# Designing an antibody Fv against a Micrococcaceae ribosome-associated protein

The site on this ribosome-associated protein from Micrococcaceae mixes greasy side chains with charged and polar groups. The chemical problem is to cover the former without stranding the latter away from water or a partner. All structures and outcomes here are model predictions, not experimental results.

Target sequence: MLVGDNRGMSTKSETLAIRDDMIRLGQALKLANVVEDGVEAREAIQAGDIQVNGETETRRGRQLHAGDVITIPELNLDLRIETA

Starting Fv: VH: QVQLQQSDAELVKPGASVKISCKASGYKFKIIYIHWVKQKPEQGLEWIGYIRLSTGTTKYNEKFKGKATLTADKSSSTAYMQLNSLTSEDSAVYFCKMQTTTYWGQGTTLTVSS VL: DIVMTQSQKFMSTSLGNRVSVTCKASQNIGNKLAWFQQKPGQSPKTLIYSASNRHSGVPDRFTGSGSGTDFTLTINNVQSEDLAEYFCQQHFEDPLTFGGGTKLEIK

Backbone model:
Amino acid sequence: MLVGDNRGMSTKSETLAIRDDMIRLGQALKLANVVEDGVEAREAIQAGDIQVNGETETRRGRQLHAGDVITIPELNLDLRIETA
Amino acid sequence: QVQLQQSDAELVKPGASVKISCKASGYKFKIIYIHWVKQKPEQGLEWIGYIRLSTGTTKYNEKFKGKATLTADKSSSTAYMQLNSLTSEDSAVYFCKMQTTTYWGQGTTLTVSS
Amino acid sequence: DIVMTQSQKFMSTSLGNRVSVTCKASQNIGNKLAWFQQKPGQSPKTLIYSASNRHSGVPDRFTGSGSGTDFTLTINNVQSEDLAEYFCQQHFEDPLTFGGGTKLEIK
């Protein structure tokens, strides 16, 4: 049972469906409409505003697969990667 | 720069309603949550609820259901909080804040007096 | 509702000292805790989120630590501009709740 992302009470949980087996972090943020473009994605990631599986990730090219969770602490938001 | 500009202080009579605005600009993320917080000196800080600007989706602290109504105008990036059936217990400073943890408006003082 | 307790309502210190403001949650909240600074007559300013992440522009003499139920905001090398009230807030579970505040005075 996934505690936290099923709590719905404060932490918001959303699913990001991807077509391929993998998506890069910067692309995932654009696809989820967190940012407008690649520049904004890079800036947010490099500033340390984004976590992957609970750890700060500073590489926009970080590869993500189904089951990975992007956390944006400022938004109190989790995005779970899933295959379409 | 991220800025939240709130509407001016209000002086109103008991039983009236008031609508406080919060205009967001300079935001970092396309996803924007506007939270509302009540501050009274003797009662501290209380979370009222939030609205997601792009969708109008809301969530309320149960204590404030029926008292507060949150709305948004996406085109102007403005959130609104309407407070109904005002009493002296509603006299407070009301803040909007962007996102869960980060940016605060300047506050709007509400005085409910006969 | 999750109760956030700041047991020290007032603290007094001297310039240059190190002070610690504590916050206790009534249940495990992981790292979902923020710290705010509010100077007299001003709106709150975010210092720390996710227990230990400094918000942009916050001096590194402010550090946050702890997880679960016990959290600490540490201010090293206290400056005169640190005269303020400090609040914790949990963002684990709705309704979001705040500590009662700790007023820091500088003698």

Numbering runs sequentially along each chain. Binder residues are marked heavy or light, and unmarked residues are the target's. Each variant is compared with the parent sequence, the best design so far.

1. If heavy I31F and light E93S were made, would predicted binding suffer? Yes, severely. Heavy Ile31 in CDR-H1 rests against Asn33, Val34 and Leu75, while light Glu93 in CDR-L3 only grazes Met9 and Ser10. The variant cannot be placed reliably. Phenylalanine may be too bulky here, though either mutation could be responsible.

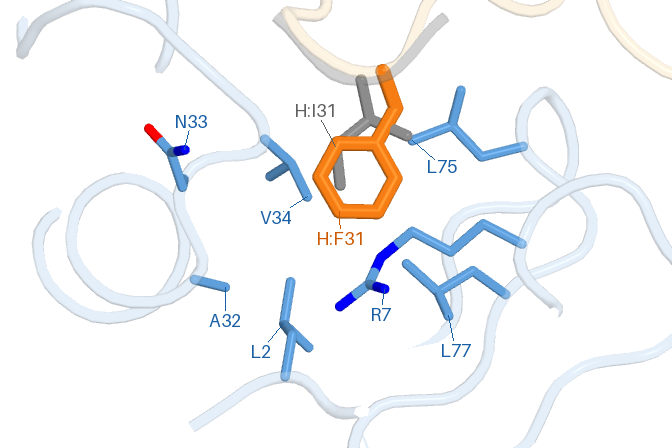
Heavy I31F near Asn33, Val34 and Leu75, with the old side chain gray, the new one orange and target residues blue. These views use one predicted model apiece and draw its polar contacts as dashes; the text counts only contacts that most of the models share.

2. Is the variant with heavy T101N and T102K predicted to bind better, worse or the same? Worse. In CDR-H3, heavy Asn101 lies against Glu74, which threonine only brushed, but heavy Lys102 gives up its predecessor's contact with that residue and forms no salt bridge. Some packing improves elsewhere, so the contacts do not fully explain the decline.

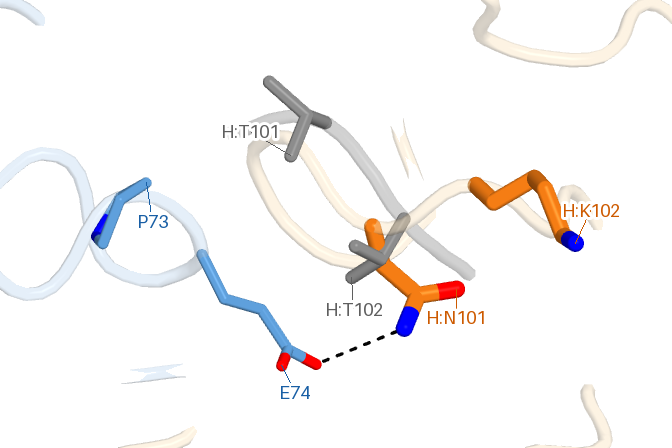
Heavy T101N and T102K beside Pro73 and Glu74.

3. Suppose heavy F29M and light D94G were present. Would the modelled binder be poorer? Yes, much poorer. Heavy Phe29 in CDR-H1 nestles among Val34, Ile72, Glu74 and Leu75, and light Asp94 in CDR-L3 hydrogen-bonds to Ser10. No dependable pose remains. Flexible methionine may replace the ring badly, and glycine may loosen its loop.

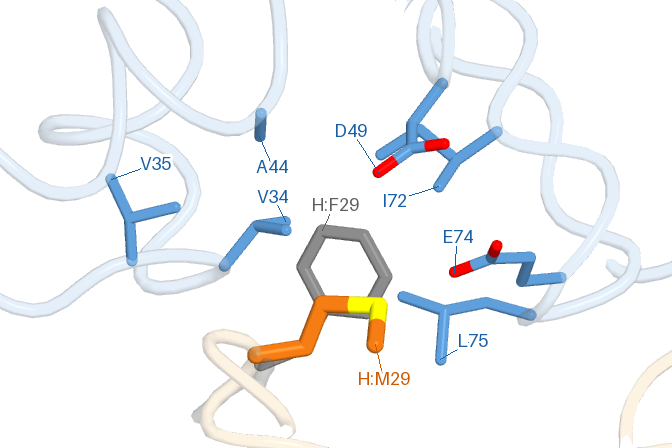
Heavy F29M among Val34, Ile72, Glu74 and Leu75.

4. Is the variant with heavy Y50F and light F92Y predicted to bind worse than the parent sequence? Yes. Without its hydroxyl, heavy residue 50 in CDR-H2 trades Lys12 for Gly8 and Met9. Light residue 92 in CDR-L3 exchanges packing on Arg7 for a backbone hydrogen bond to Thr11. Heavy Arg52 loses its salt bridge to Glu14 and heavy Ile31 loses packing, which probably outweighs the new contacts.

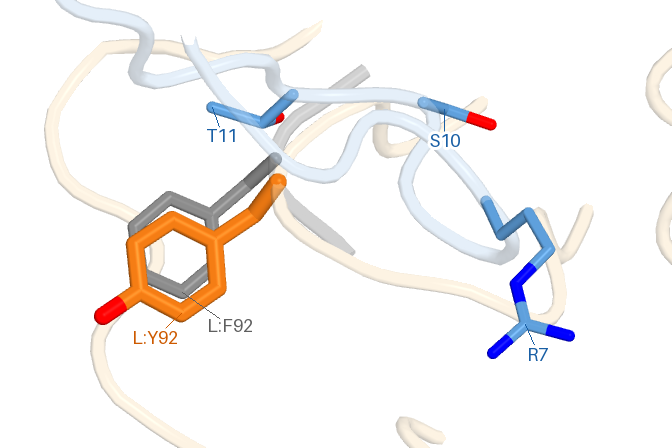
Light F92Y near Arg7, Ser10 and Thr11.

5. Is the variant with heavy Y33W and Q99E likely to gain or lose affinity? It is predicted to gain. Heavy Trp33 in CDR-H1 keeps tyrosine's contact with Lys12, and its larger ring reaches Leu77. Heavy Glu99 in CDR-H3 still touches Leu75, adds Glu74 and Asn76, and forms a salt bridge with Lys12. A ring and an acid plausibly suit lysine's greasy stem and charged tip. Both mutations enter the parent sequence.

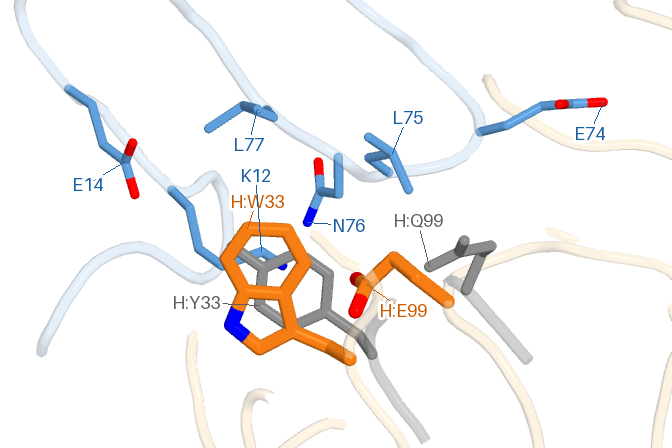
Heavy Y33W and Q99E around Lys12, Leu75, Asn76 and Leu77.

6. How do heavy F29S and I31G change predicted affinity? They lower it sharply. Hydrophobic packing around Val34 gives way to hydrogen bonds with the backbone of Val34 and Asn33. The pose shifts, and heavy Lys28 loses its salt bridges to Asp49 and Glu74. Small residues apparently cannot anchor CDR-H1 on this greasy patch.

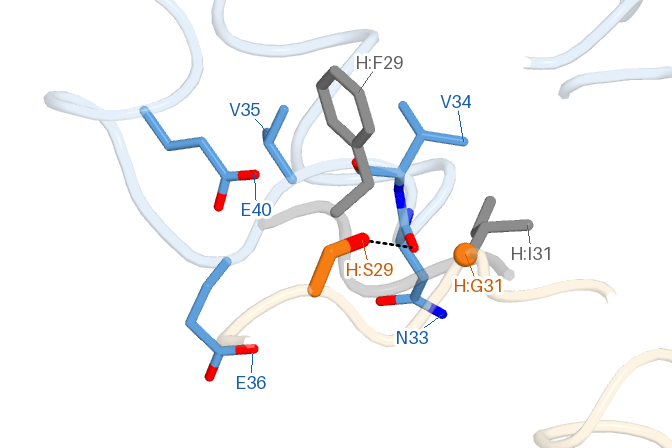
Heavy F29S and I31G near Asn33 and Val34, with the parent binder laid onto the variant's pose.

7. If heavy K28Y and light H91Q were made, would modelled binding suffer? Yes, greatly. Heavy Lys28 in CDR-H1 pairs with Asp49 and Glu74, whereas light His91 in CDR-L3 only skims the target. The variant has no trustworthy pose. Removing a positive charge from between two acids is the likelier cause, though it is not tested alone.

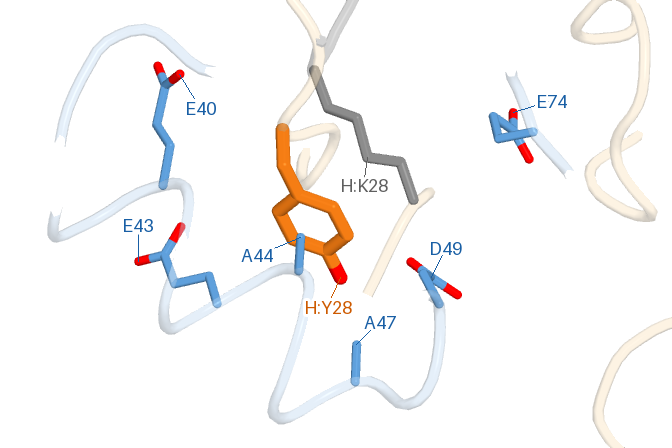
Heavy K28Y near Asp49 and Glu74.

8. Is the variant with heavy T100L and T102K predicted to bind better, worse or the same? Far better. Heavy Thr100 in CDR-H3 makes only glancing contact in this parent, but leucine lies against Glu74 and Asn76 and restores a backbone hydrogen bond with Glu74. Heavy Tyr27 now engages Glu74 and Leu75, and heavy Phe29 reaches Val35. Heavy residue 102 has no lasting contact before or after, and T102K also appears in variant 2, so leucine is the more plausible contributor, though unproven. Both mutations are carried forward.

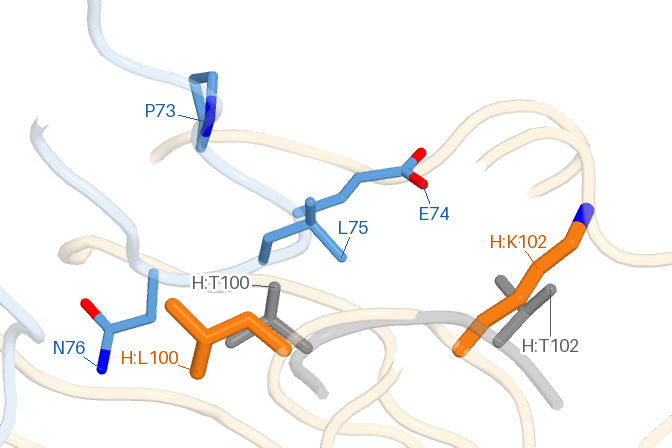
Heavy T100L and T102K near Pro73, Glu74 and Asn76.

9. Suppose heavy W33I and light D94W were present. Would the modelled binder be poorer? Yes, far poorer. In the parent, heavy Trp33 covers Lys12, Leu75 and Leu77, and light Asp94 shares a backbone hydrogen bond with Gly8. The variant finds no reliable placement. Isoleucine may cover too little, or tryptophan may crowd the target's loop.

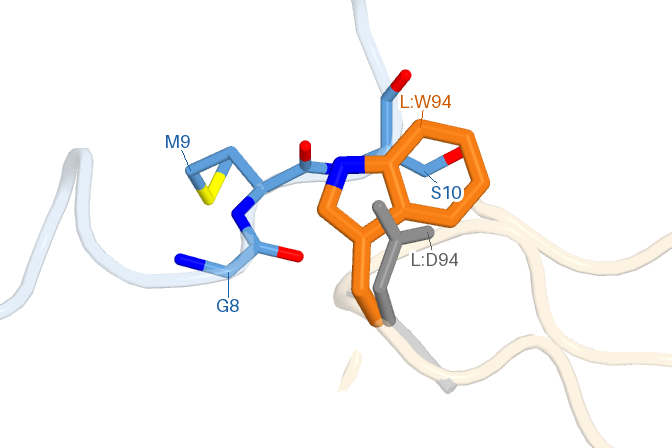
Light D94W near Gly8, Met9 and Ser10, with the variant laid onto the parent's pose.

10. Is the variant with heavy F29Y and T101A predicted to bind worse than the parent sequence? Yes. Heavy Tyr29 gains a hydrogen bond to Glu74 but loses Val35 and Ala44, while heavy Ala101 hardly reaches Glu74, against which threonine rested. Heavy Tyr27 lets go of Glu74 and Leu75, and heavy Ile31 of Leu75. One new bond seems too little compensation.

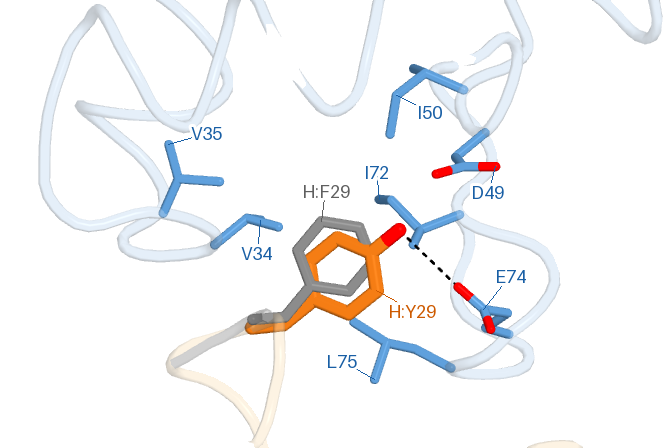
Heavy F29Y among Val34, Val35, Glu74 and Leu75.

11. Is the variant with heavy F29Y and light Y49L likely to gain or lose affinity? It is predicted to lose. Light Leu49, in the framework, keeps tyrosine's packing on Pro73. Heavy Tyr29 again bonds to Glu74, with the same losses at heavy Tyr27 and Ile31. The repetition casts suspicion on the added hydroxyl.

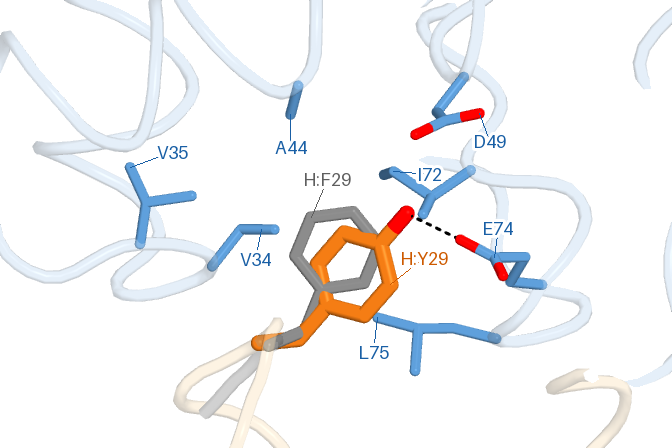
Heavy F29Y near Val35, Ala44 and Glu74.

12. How do heavy T101Y and light F92L change predicted affinity? They lower it considerably. Heavy Tyr101, despite its size, only brushes Glu74. Light Leu92 retains backbone bonding to Ser10 but loses phenylalanine's packing on Met9. Heavy Tyr27 also disengages. Poorer packing in both chains may explain the drop.

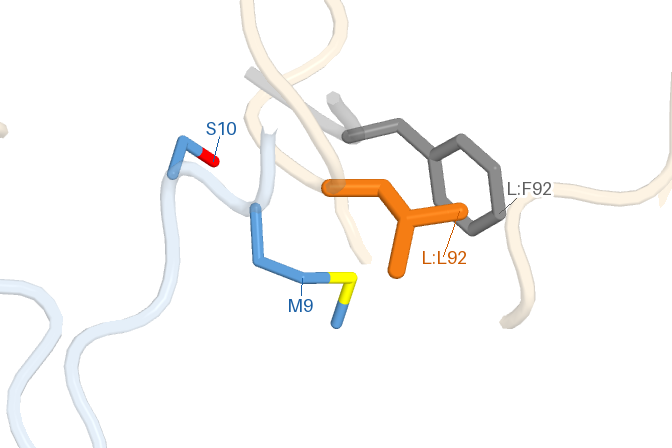
Light F92L beside Met9 and Ser10.

13. If heavy F29Y and light E93S were made, would predicted binding suffer? Yes. Light residue 93 stays peripheral. Heavy Tyr29 again misses Val35 and Ala44, this time without bonding to Glu74, and heavy Tyr27 loses its own bond there. F29Y fares worse with three different partners, suggesting that this pocket prefers a wholly nonpolar ring.

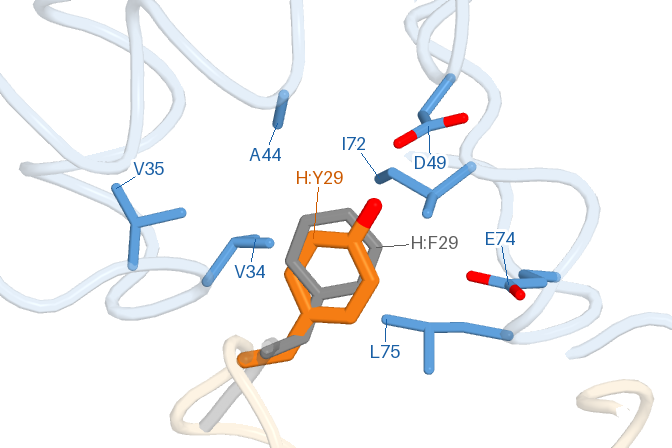
Heavy F29Y near Val34, Ile72 and Leu75.

14. Is the variant with heavy L100H and light D94N predicted to bind better, worse or the same? Far worse. Heavy Leu100 fits against Glu74 and Asn76, and light Asp94 bonds to Gly8 through its backbone. With both replaced, no convincing pose emerges. Polar, rigid histidine may fit poorly, or the aspartate's charge may matter.

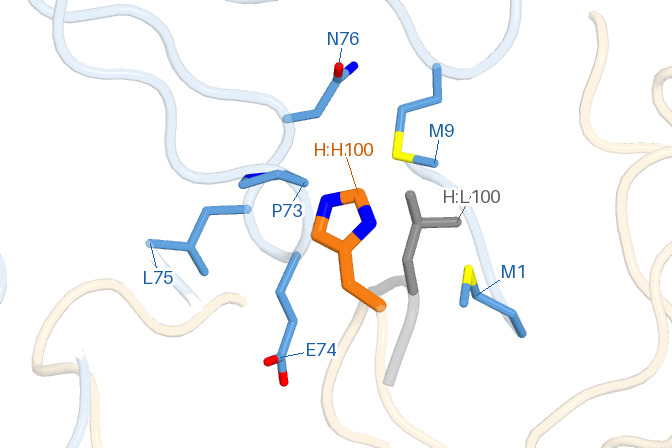
Heavy L100H near Glu74, Leu75 and Asn76.

15. Suppose light E93I and L96W were present. Would the modelled binder be poorer? No, it would be better. In CDR-L3, light Ile93 is as peripheral as glutamate was. Light Trp96 hydrogen-bonds to Ser10, which leucine only grazed, and light Asp94 now rests on Ser10 too. The indole's hydrogen-bond donor offers a plausible explanation, although neither mutation is isolated. Both are kept.

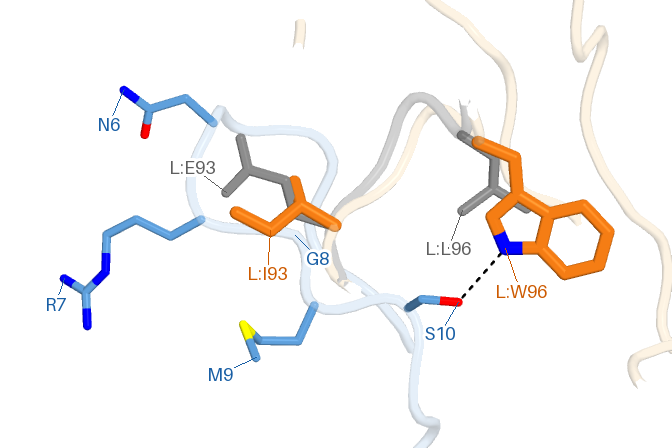
Light E93I and L96W near Gly8, Met9 and Ser10.

Variant 15 is the best overall and is predicted to bind far better than the starting Fv. It carries heavy Y33W, Q99E, T100L and T102K, with light E93I and L96W.

Final Fv: VH: QVQLQQSDAELVKPGASVKISCKASGYKFKIIWIHWVKQKPEQGLEWIGYIRLSTGTTKYNEKFKGKATLTADKSSSTAYMQLNSLTSEDSAVYFCKMELTKYWGQGTTLTVSS VL: DIVMTQSQKFMSTSLGNRVSVTCKASQNIGNKLAWFQQKPGQSPKTLIYSASNRHSGVPDRFTGSGSGTDFTLTINNVQSEDLAEYFCQQHFIDPWTFGGGTKLEIK

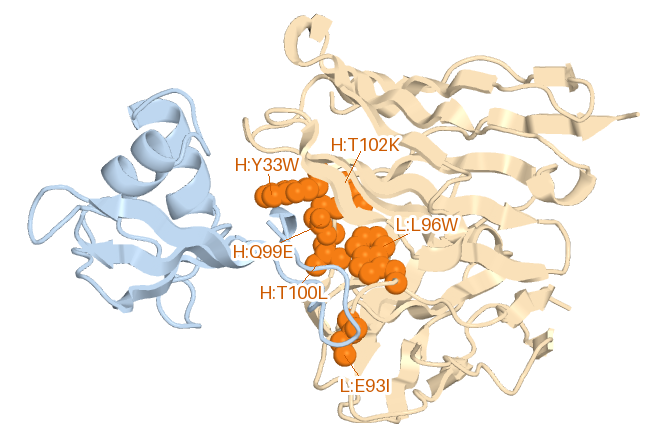
The final complex, with the target pale blue, the binder pale orange and side chains that differ from the start as orange spheres.

What does this target want from a binder? The predictions favor phenylalanine at heavy 29 and isoleucine at heavy 31 on the hydrophobic patch around Val34 and Leu75. They favor complementary charges nearby: heavy Lys28 for Asp49 and Glu74, heavy Lys30 for Glu36, and heavy Arg52 for Glu14. Lys12 is best met by heavy Trp33, Tyr50 and Glu99, while heavy Tyr27, Leu100 and Thr101 surround Glu74. Light Phe92, Asp94 and Trp96 hold the loop from Gly8 to Ser10 through packing and hydrogen bonds.

The predictions disfavor shrinking or hydroxylating heavy Phe29, resizing heavy Ile31, neutralizing heavy Lys28 and replacing light Asp94. Because every variant pairs two mutations, these preferences remain inferences.